# Reshaping a minibinder for CutA

The surface covered here belongs to CutA, a divalent-cation tolerance protein from Motilimonas. It consists of neighbouring helices that mix charged and small nonpolar side chains, flanked by loops and an aromatic stretch of strand.

Target sequence: MQQTFIMVLCSVPDNTEADKIATEILNAKLAACVTMQPNVYSMYHWQGEIHQDREVLMMIKTCSTLFEPLAEAIKAIHSYDTPEIIALPISQGEPRYLNWIDQVTQ

Starting binder, 82 residues: GEEEEAGRRRRRSRHSPLRDIIARMYLFLVYYVRRRRRGEEEISEEEEAIARLFLQILRQIANEGESDDSRLVRRLLRVLSQ

Folding the sequences together gives this model.
Amino acid sequence: MQQTFIMVLCSVPDNTEADKIATEILNAKLAACVTMQPNVYSMYHWQGEIHQDREVLMMIKTCSTLFEPLAEAIKAIHSYDTPEIIALPISQGEPRYLNWIDQVTQ
Amino acid sequence: GEEEEAGRRRRRSRHSPLRDIIARMYLFLVYYVRRRRRGEEEISEEEEAIARLFLQILRQIANEGESDDSRLVRRLLRVLSQ
Repeated sequence: MQQTFIMVLCSVPDNTEADKIATEILNAKLAACVTMQPNVYSMYHWQGEIHQDREVLMMIKTCSTLFEPLAEAIKAIHSYDTPEIIALPISQGEPRYLNWIDQVTQ
Repeated sequence: GEEEEAGRRRRRSRHSPLRDIIARMYLFLVYYVRRRRRGEEEISEEEEAIARLFLQILRQIANEGESDDSRLVRRLLRVLSQ
């Protein structure tokens, strides 16, 4: 089977934390690319209530085999006890682009 | 009214200064291990010495009890060994 790829979604409370996480995971070659969308409004269940926050959404592209070490790196840095860290498979992509993800995460 | 507080109710971690140090050691080690597995020729003697030191420190923290930091480090060491 060939290498497979994922987009990892991670919510953080602000741009400072997003920049810190992105810098660290890129330097460690745990991710090829991080795209960040600031000013996202999140609503969620927490401790029996619905909460609402302004957050930053991180979209992290990497190889599937790197999910566990990536998730542990994020957890070690992230300010939340239970951070959102979920992976979506990249079912299709332009082959040269997917190969680039593999190459830069070696 | 300070709205900053709402984002912190998702049980903000009380990041100890030790946790930041643990994260930095882990990030150094994960990249080091992956480069070593690829057979990278450019790993310096200084990097090897630092990796040994960081592993020694992390192993010490892992063995010191049942704190949140010790449990975190045990997970990180398992990931590094994979």

The binder lays helices 2 and 4 across the target's helices, while an arginine-rich loop runs past the target's H78 to D81 towards Y44 and W46. Each round makes substitutions in the template, the best design so far, and is compared with it. All structures and binding outcomes here are computed, not measured.

## Round 1: R75W and L76E

Q: In binder helix 4, R75 forms a salt bridge with target E72, close to the like charge of target K75. Binder L76 packs against the same glutamate. Is the R75W/L76E variant predicted to bind worse than the template?

A: Yes, far worse. The model cannot place it reliably, so its contacts are unknown. Removing a positive charge and adding a negative one beside target E72 plausibly turns attraction into repulsion.

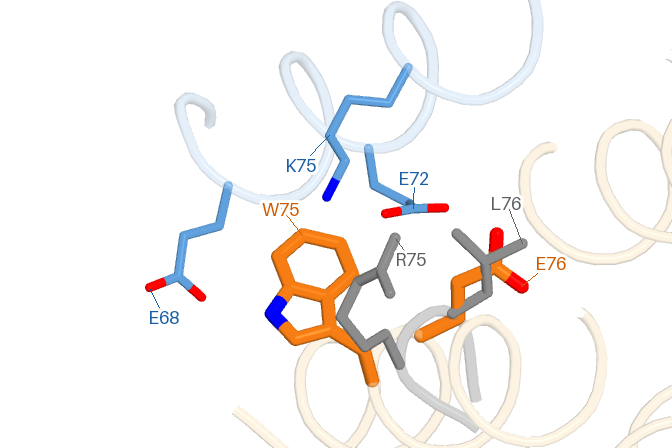
R75W and L76E near target E68, E72 and K75, with old side chains in gray, new ones in orange and target residues in blue. These views use one predicted model apiece and draw its polar contacts as dashes; a bond that most other predictions lack is treated as absent in the text.

## Round 2: R10V and Y26W

Q: Binder R10, in the loop, rests on target Y44 and W46. Y26, in helix 2, hydrogen-bonds to the backbone of target P69 and lies against E72 and A73. What's the verdict on R10V with Y26W?

A: Unfavourable, with weaker predicted binding and no dependable pose. Tryptophan is bulkier than tyrosine and lacks its hydroxyl, so it may fit poorly, though the valine could also contribute.

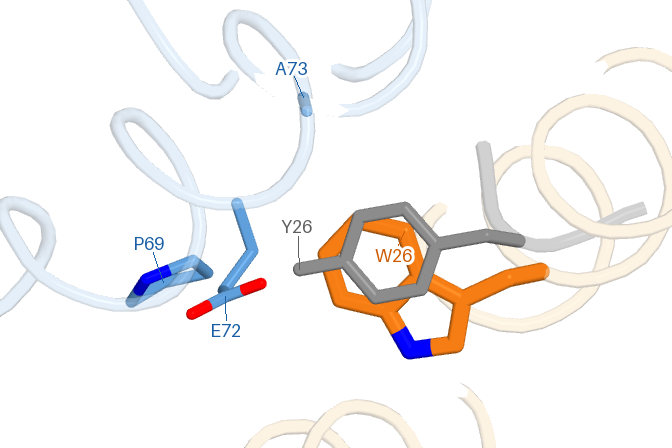
Y26W beside target P69, E72 and A73.

## Round 3: A6P

Q: Binder A6 sits in helix 1, without lasting target contact. How would you characterise the impact of A6P on the bound state?

A: The modelled bound state is essentially unaltered. P6 also stays clear of the target, while binder R12 gains contact with target S79. Proline disrupts helices, but this one may matter little to the interface. The template stays.

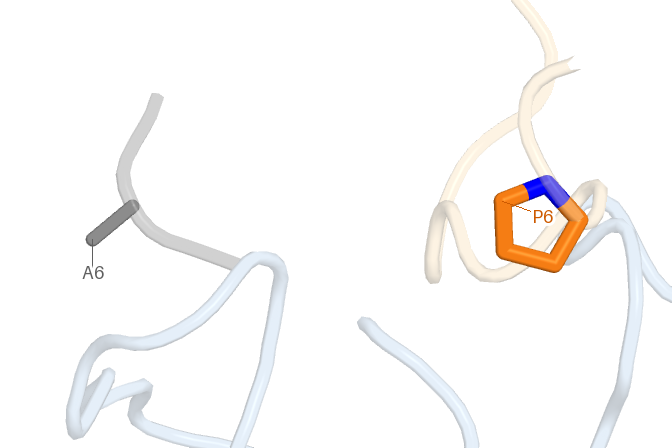
A6P, with the old binder laid onto the new pose and no target residue close enough to draw.

## Round 4: R34Q and L76F

Q: From binder helix 2, R34 hydrogen-bonds to the backbones of target K29 and T105 and packs against L66. Binder L76 touches target E72. Is the R34Q/L76F variant expected to bind worse than the template?

A: Yes, much worse, and no trustworthy pose emerges. Glutamine is shorter than arginine and may be unable to bridge those backbone sites. The phenylalanine could also crowd the interface.

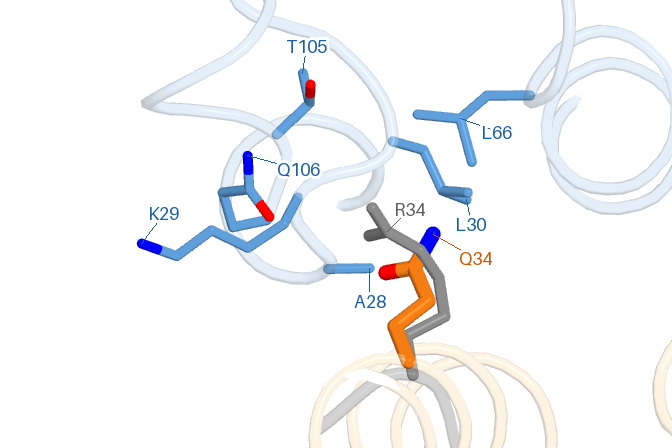
R34Q near target K29, L66 and T105.

## Round 5: R10Y and L27Y

Q: Binder R10 lies on target Y44 and W46, while L27, in helix 2, nestles against target E24 and A28. What's the verdict on making both tyrosine?

A: Unfavourable: predicted binding weakens, and the binder's placement is uncertain. A rigid ring may be too large for the space leucine fills, but the two effects cannot be separated.

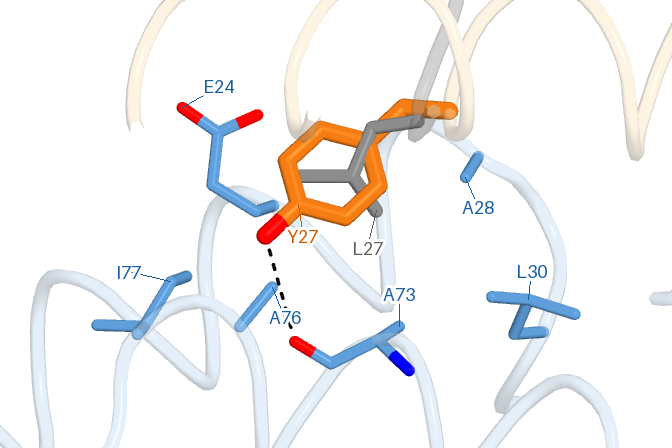
L27Y among target E24, A28, L30, A73, A76 and I77.

## Round 6: R38E and L76F

Q: Binder R38, in helix 2, leans on the target's last residue, Q106, and binder L76 on target E72. How do R38E and L76F affect the bound state?

A: It is predicted to be destabilised, with no reliable pose. Both variants containing L76F fare poorly, which casts suspicion on the ring without isolating it. E38 might also be repelled by the target's terminal carboxylate.

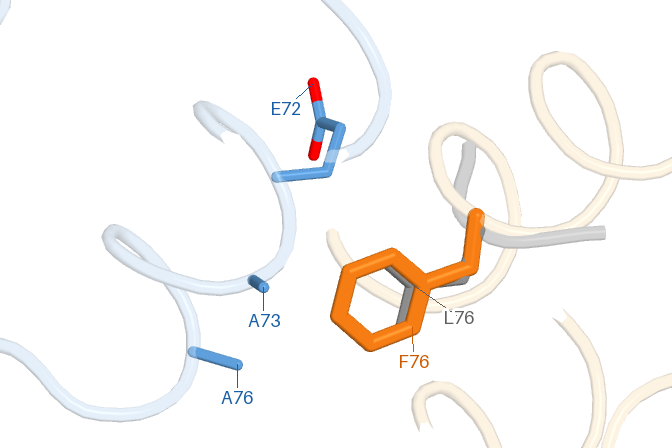
L76F beside target E72, A73 and A76.

## Round 7: R19W and R34H

Q: In binder helix 2, R19 only grazes target K75 and A76, while R34 links the backbones of target K29 and T105 and touches L66. Is the R19W/R34H variant worse at binding in the model?

A: Yes, by a wide margin, and its pose is unresolved. Histidine, like glutamine, lacks arginine's reach. That suggests R34 is an anchor, although the bulky W19 may share the blame.

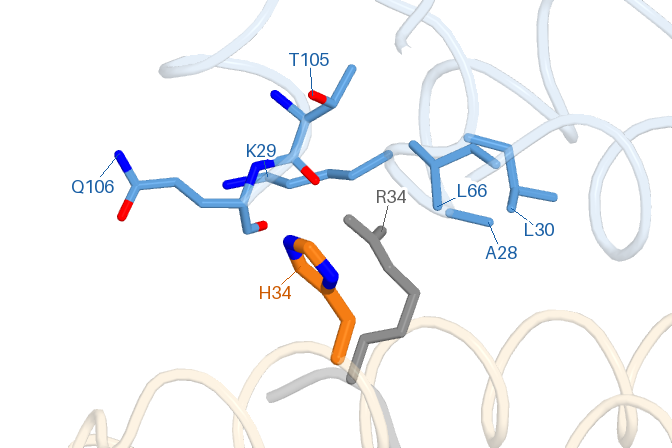
R34H near target K29, L66 and T105.

## Round 8: E48R and V73T

Q: Binder E48, in helix 3, and V73, in helix 4, make no steady contact with the target. What's the verdict on E48R with V73T?

A: Favourable: predicted binding improves. Neither new side chain engages the target, so contacts do not explain the gain. An effect on the binder's fold or overall charge is possible. Both substitutions enter the template.

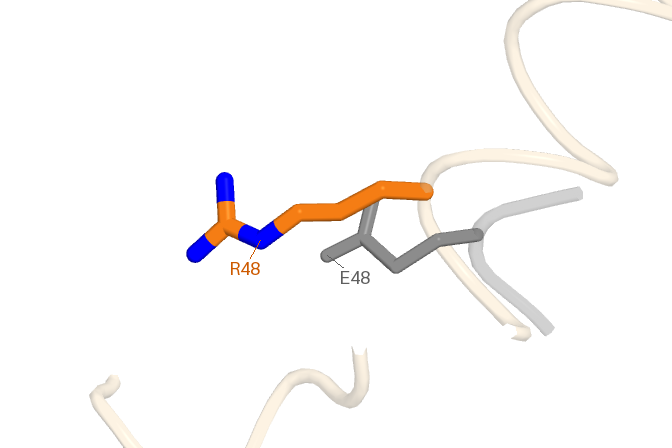
E48R, with no target residue close enough to draw.

## Round 9: R24K and V30A

Q: In binder helix 2, R24 forms a salt bridge with target E24, and V30 packs against target L30. What do R24K and V30A do to the bound state?

A: They destabilise it in the model. K24 keeps the salt bridge, but A30 no longer reaches target L30. Binder R34 adds a hydrogen bond to the backbone of target A28 and packs against K29. The lost nonpolar contact seems the likelier cause, though lysine may be an imperfect stand-in.

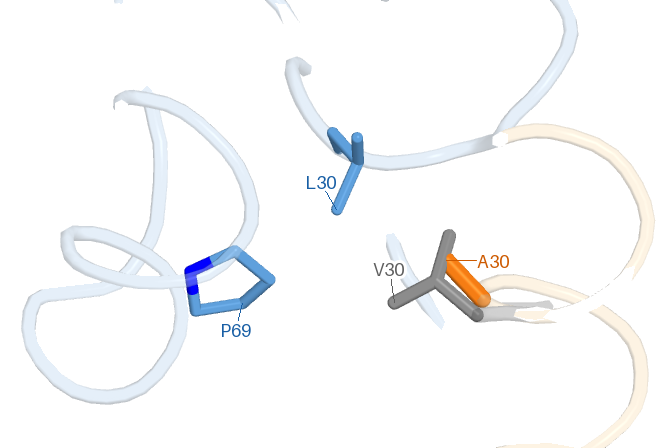
V30A near target L30 and P69.

## Round 10: V30E and Y31F

Q: Binder V30 touches target L30, and its helix neighbour Y31 rests on target K29. Is the V30E/Y31F variant predicted to bind worse than the template?

A: Yes, worse. F31 keeps the K29 contact, while E30 meets target P69 instead of L30. Binder R9 picks up target Y44 and a salt bridge with E55, and binder R34 bonds to the backbone of target A28, but binder H15 loses its hydrogen bond to target H78. As with alanine, losing valine's fit against L30 may be costly, and here a charge also enters a nonpolar patch.

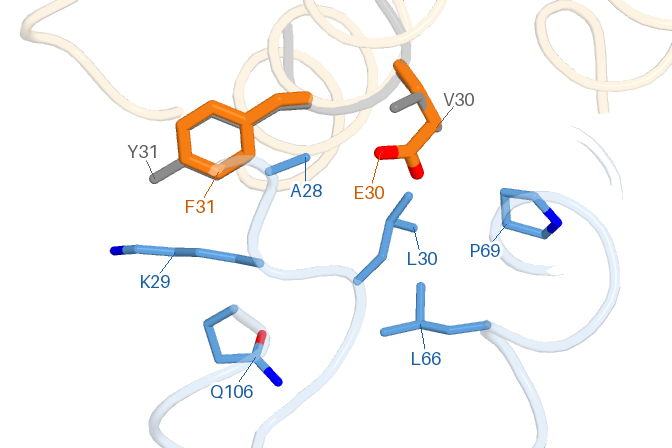
V30E and Y31F near target K29, L30 and P69.

## Round 11: S13A and E40D

Q: Binder S13 and E40 both lie in loops, and neither holds a steady target contact in the current template. What's the verdict on S13A with E40D?

A: Favourable, with stronger predicted binding. A13 makes a backbone-to-backbone hydrogen bond with target S79 and packs against D81. D40 stays out of contact, and binder H15 loses its packing against target I77. Alanine may settle the loop, restoring a bond seen in the starting design, but its effect is not isolated. Both substitutions carry forward.

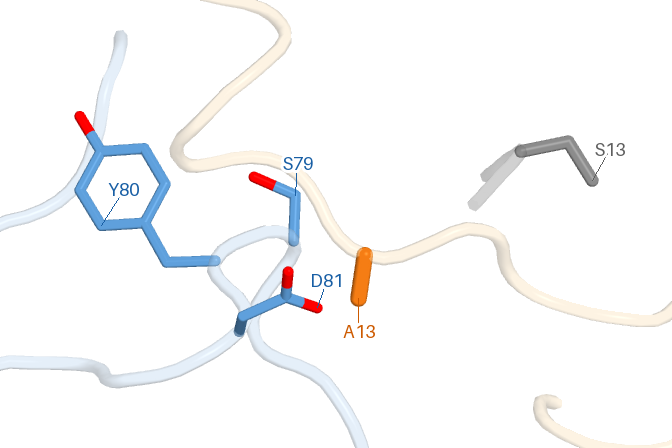
S13A beside target S79, Y80 and D81, with the old binder laid onto the new pose.

## Round 12: E41P and Q56A

Q: Binder E41, in a loop, and Q56, in helix 3, have no persistent target partners. How would you characterise the impact of E41P and Q56A on the bound state?

A: It is predicted to be about as stable as before. Neither replacement engages the target, though binder R9 now touches target W46. Proline in a loop and alanine in a helix are often easy to accommodate. The template is unchanged.

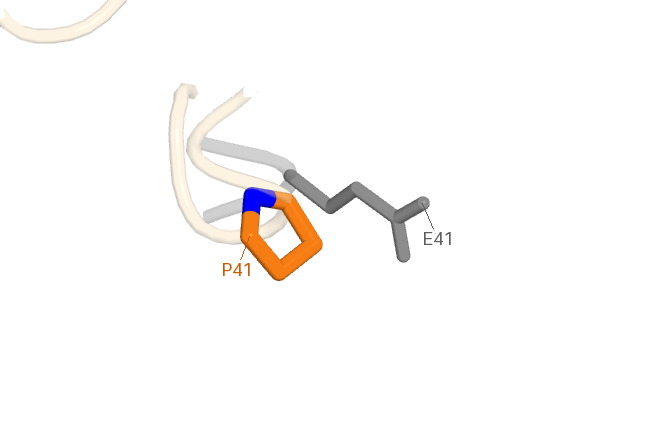
E41P, with no target residue close enough to draw.

## Round 13: A13I and L27I

Q: Binder A13 bonds to the backbone of target S79 and touches D81, while binder L27 sits against target E24 and A28. Is the A13I/L27I variant expected to bind worse than the template?

A: Yes, it is worse. I13 keeps alanine's contacts. I27 retains target E24 but trades A28 for A73 and I77. Isoleucine branches closer to the backbone than leucine, so shape may matter at 27, although strain at 13 is also possible.

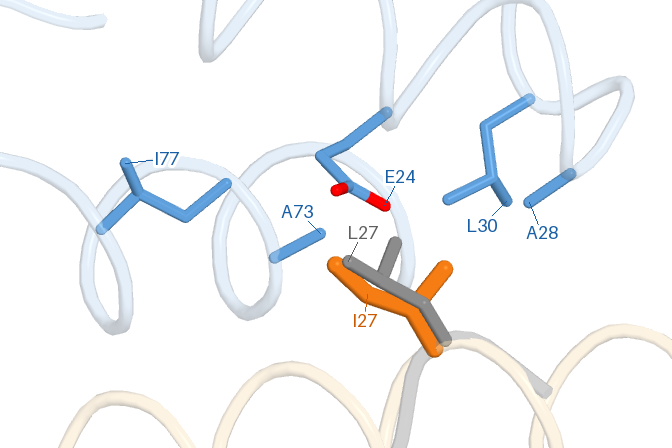
L27I among target E24, A28, A73 and I77.

## Round 14: R19A

Q: In the current template, binder R19 hydrogen-bonds to the backbones of target K75 and A76. What's the verdict on R19A?

A: Unfavourable: modelled binding is weaker. A19 merely brushes target A76, and binder R11 loses its backbone hydrogen bond with target D81. This lone substitution shows that the position matters. Arginine probably caps exposed carbonyls at the end of the target helix, which may also steady the binder's loop.

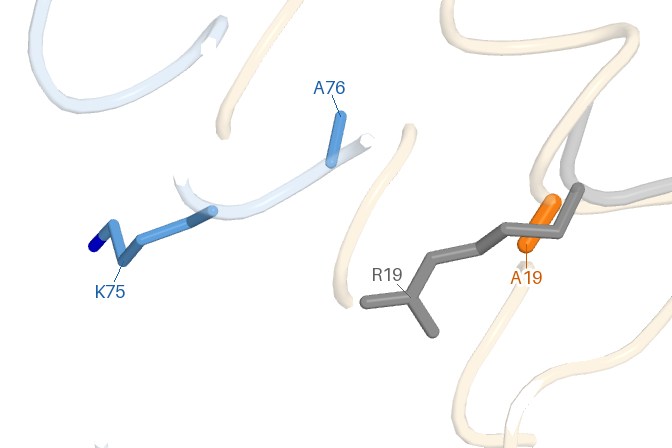
R19A beside target K75 and A76.

## Round 15: D20F

Q: Binder D20, in helix 2, forms a salt bridge with target K20. How does D20F affect the bound state?

A: The predicted bound state is stabilised. F20 packs against target K20, E24 and I77. Binder L27 gains target A73, while binder A23 loses target A76. Covering isoleucine and the hydrocarbon stems of charged side chains probably outweighs an exposed salt bridge, and removing a negative charge near target E24 may help. D20F joins the template.

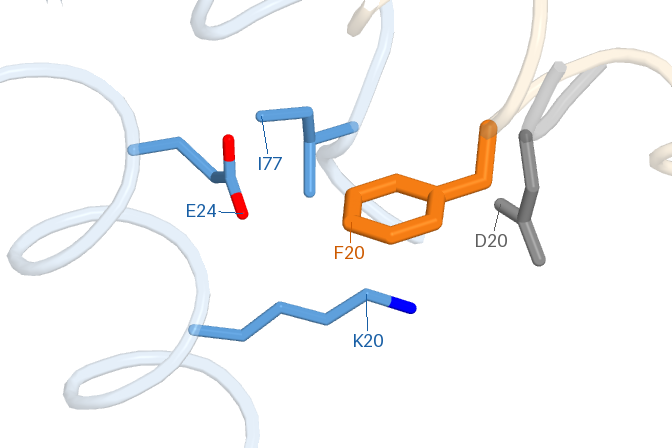
D20F against target K20, E24 and I77.

## Round 16: R10P and R71K

Q: Binder R10 now packs against target D53 and forms a salt bridge with it. Binder R71, in helix 4, has no steady target contact. Is the R10P/R71K variant predicted to bind worse than the template?

A: No, they're comparable. P10 rests on target W46, K71 stays out of contact, and binder R12 loses its packing against target S79. The salt bridge appears dispensable, perhaps offset by proline meeting an aromatic ring. The template stays.

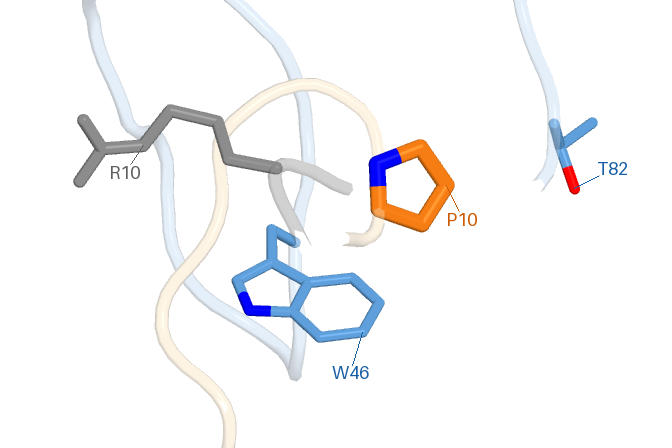
R10P near target W46 and T82, with the old binder laid onto the new pose.

## The resulting design

The best design comes from round 15 and carries S13A, D20F, E40D, E48R and V73T. It is predicted to bind far better than the starting design, with a confidently modelled interface.

Final sequence: GEEEEAGRRRRRARHSPLRFIIARMYLFLVYYVRRRRRGDEEISEEERAIARLFLQILRQIANEGESDDSRLTRRLLRVLSQ

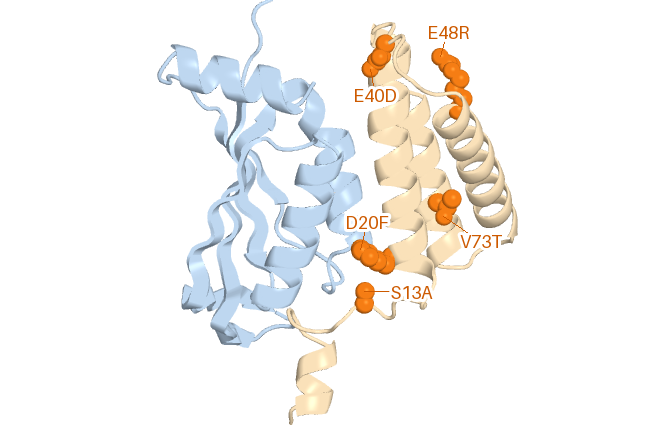
The whole final complex, with the target in pale blue, the binder in pale orange and side chains that differ from the start as orange spheres.

## What CutA wants from a binder

The predictions favour an interface carried by binder helix 2. The clearest evidence, from single substitutions, supports phenylalanine at 20 to cover target K20, E24 and I77, and arginine at 19 to reach the backbone of target K75 and A76.

Paired substitutions give more tentative support to the rest of that helix: tyrosine at 26 by target P69, leucine at 27 against target E24 and A28, valine at 30 on target L30, and arginine at 34 bridging target K29 and T105. On helix 4, the models favour keeping R75 and L76 against target E72. In the binder's loop, a small alanine at 13 suits backbone pairing with target S79, while position 10 tolerates proline.

The predictions argue against shortening the arginines at binder positions 19 and 34, shrinking or charging position 30, putting larger rings at 26, 27 or 76, and placing negative charge beside target E72.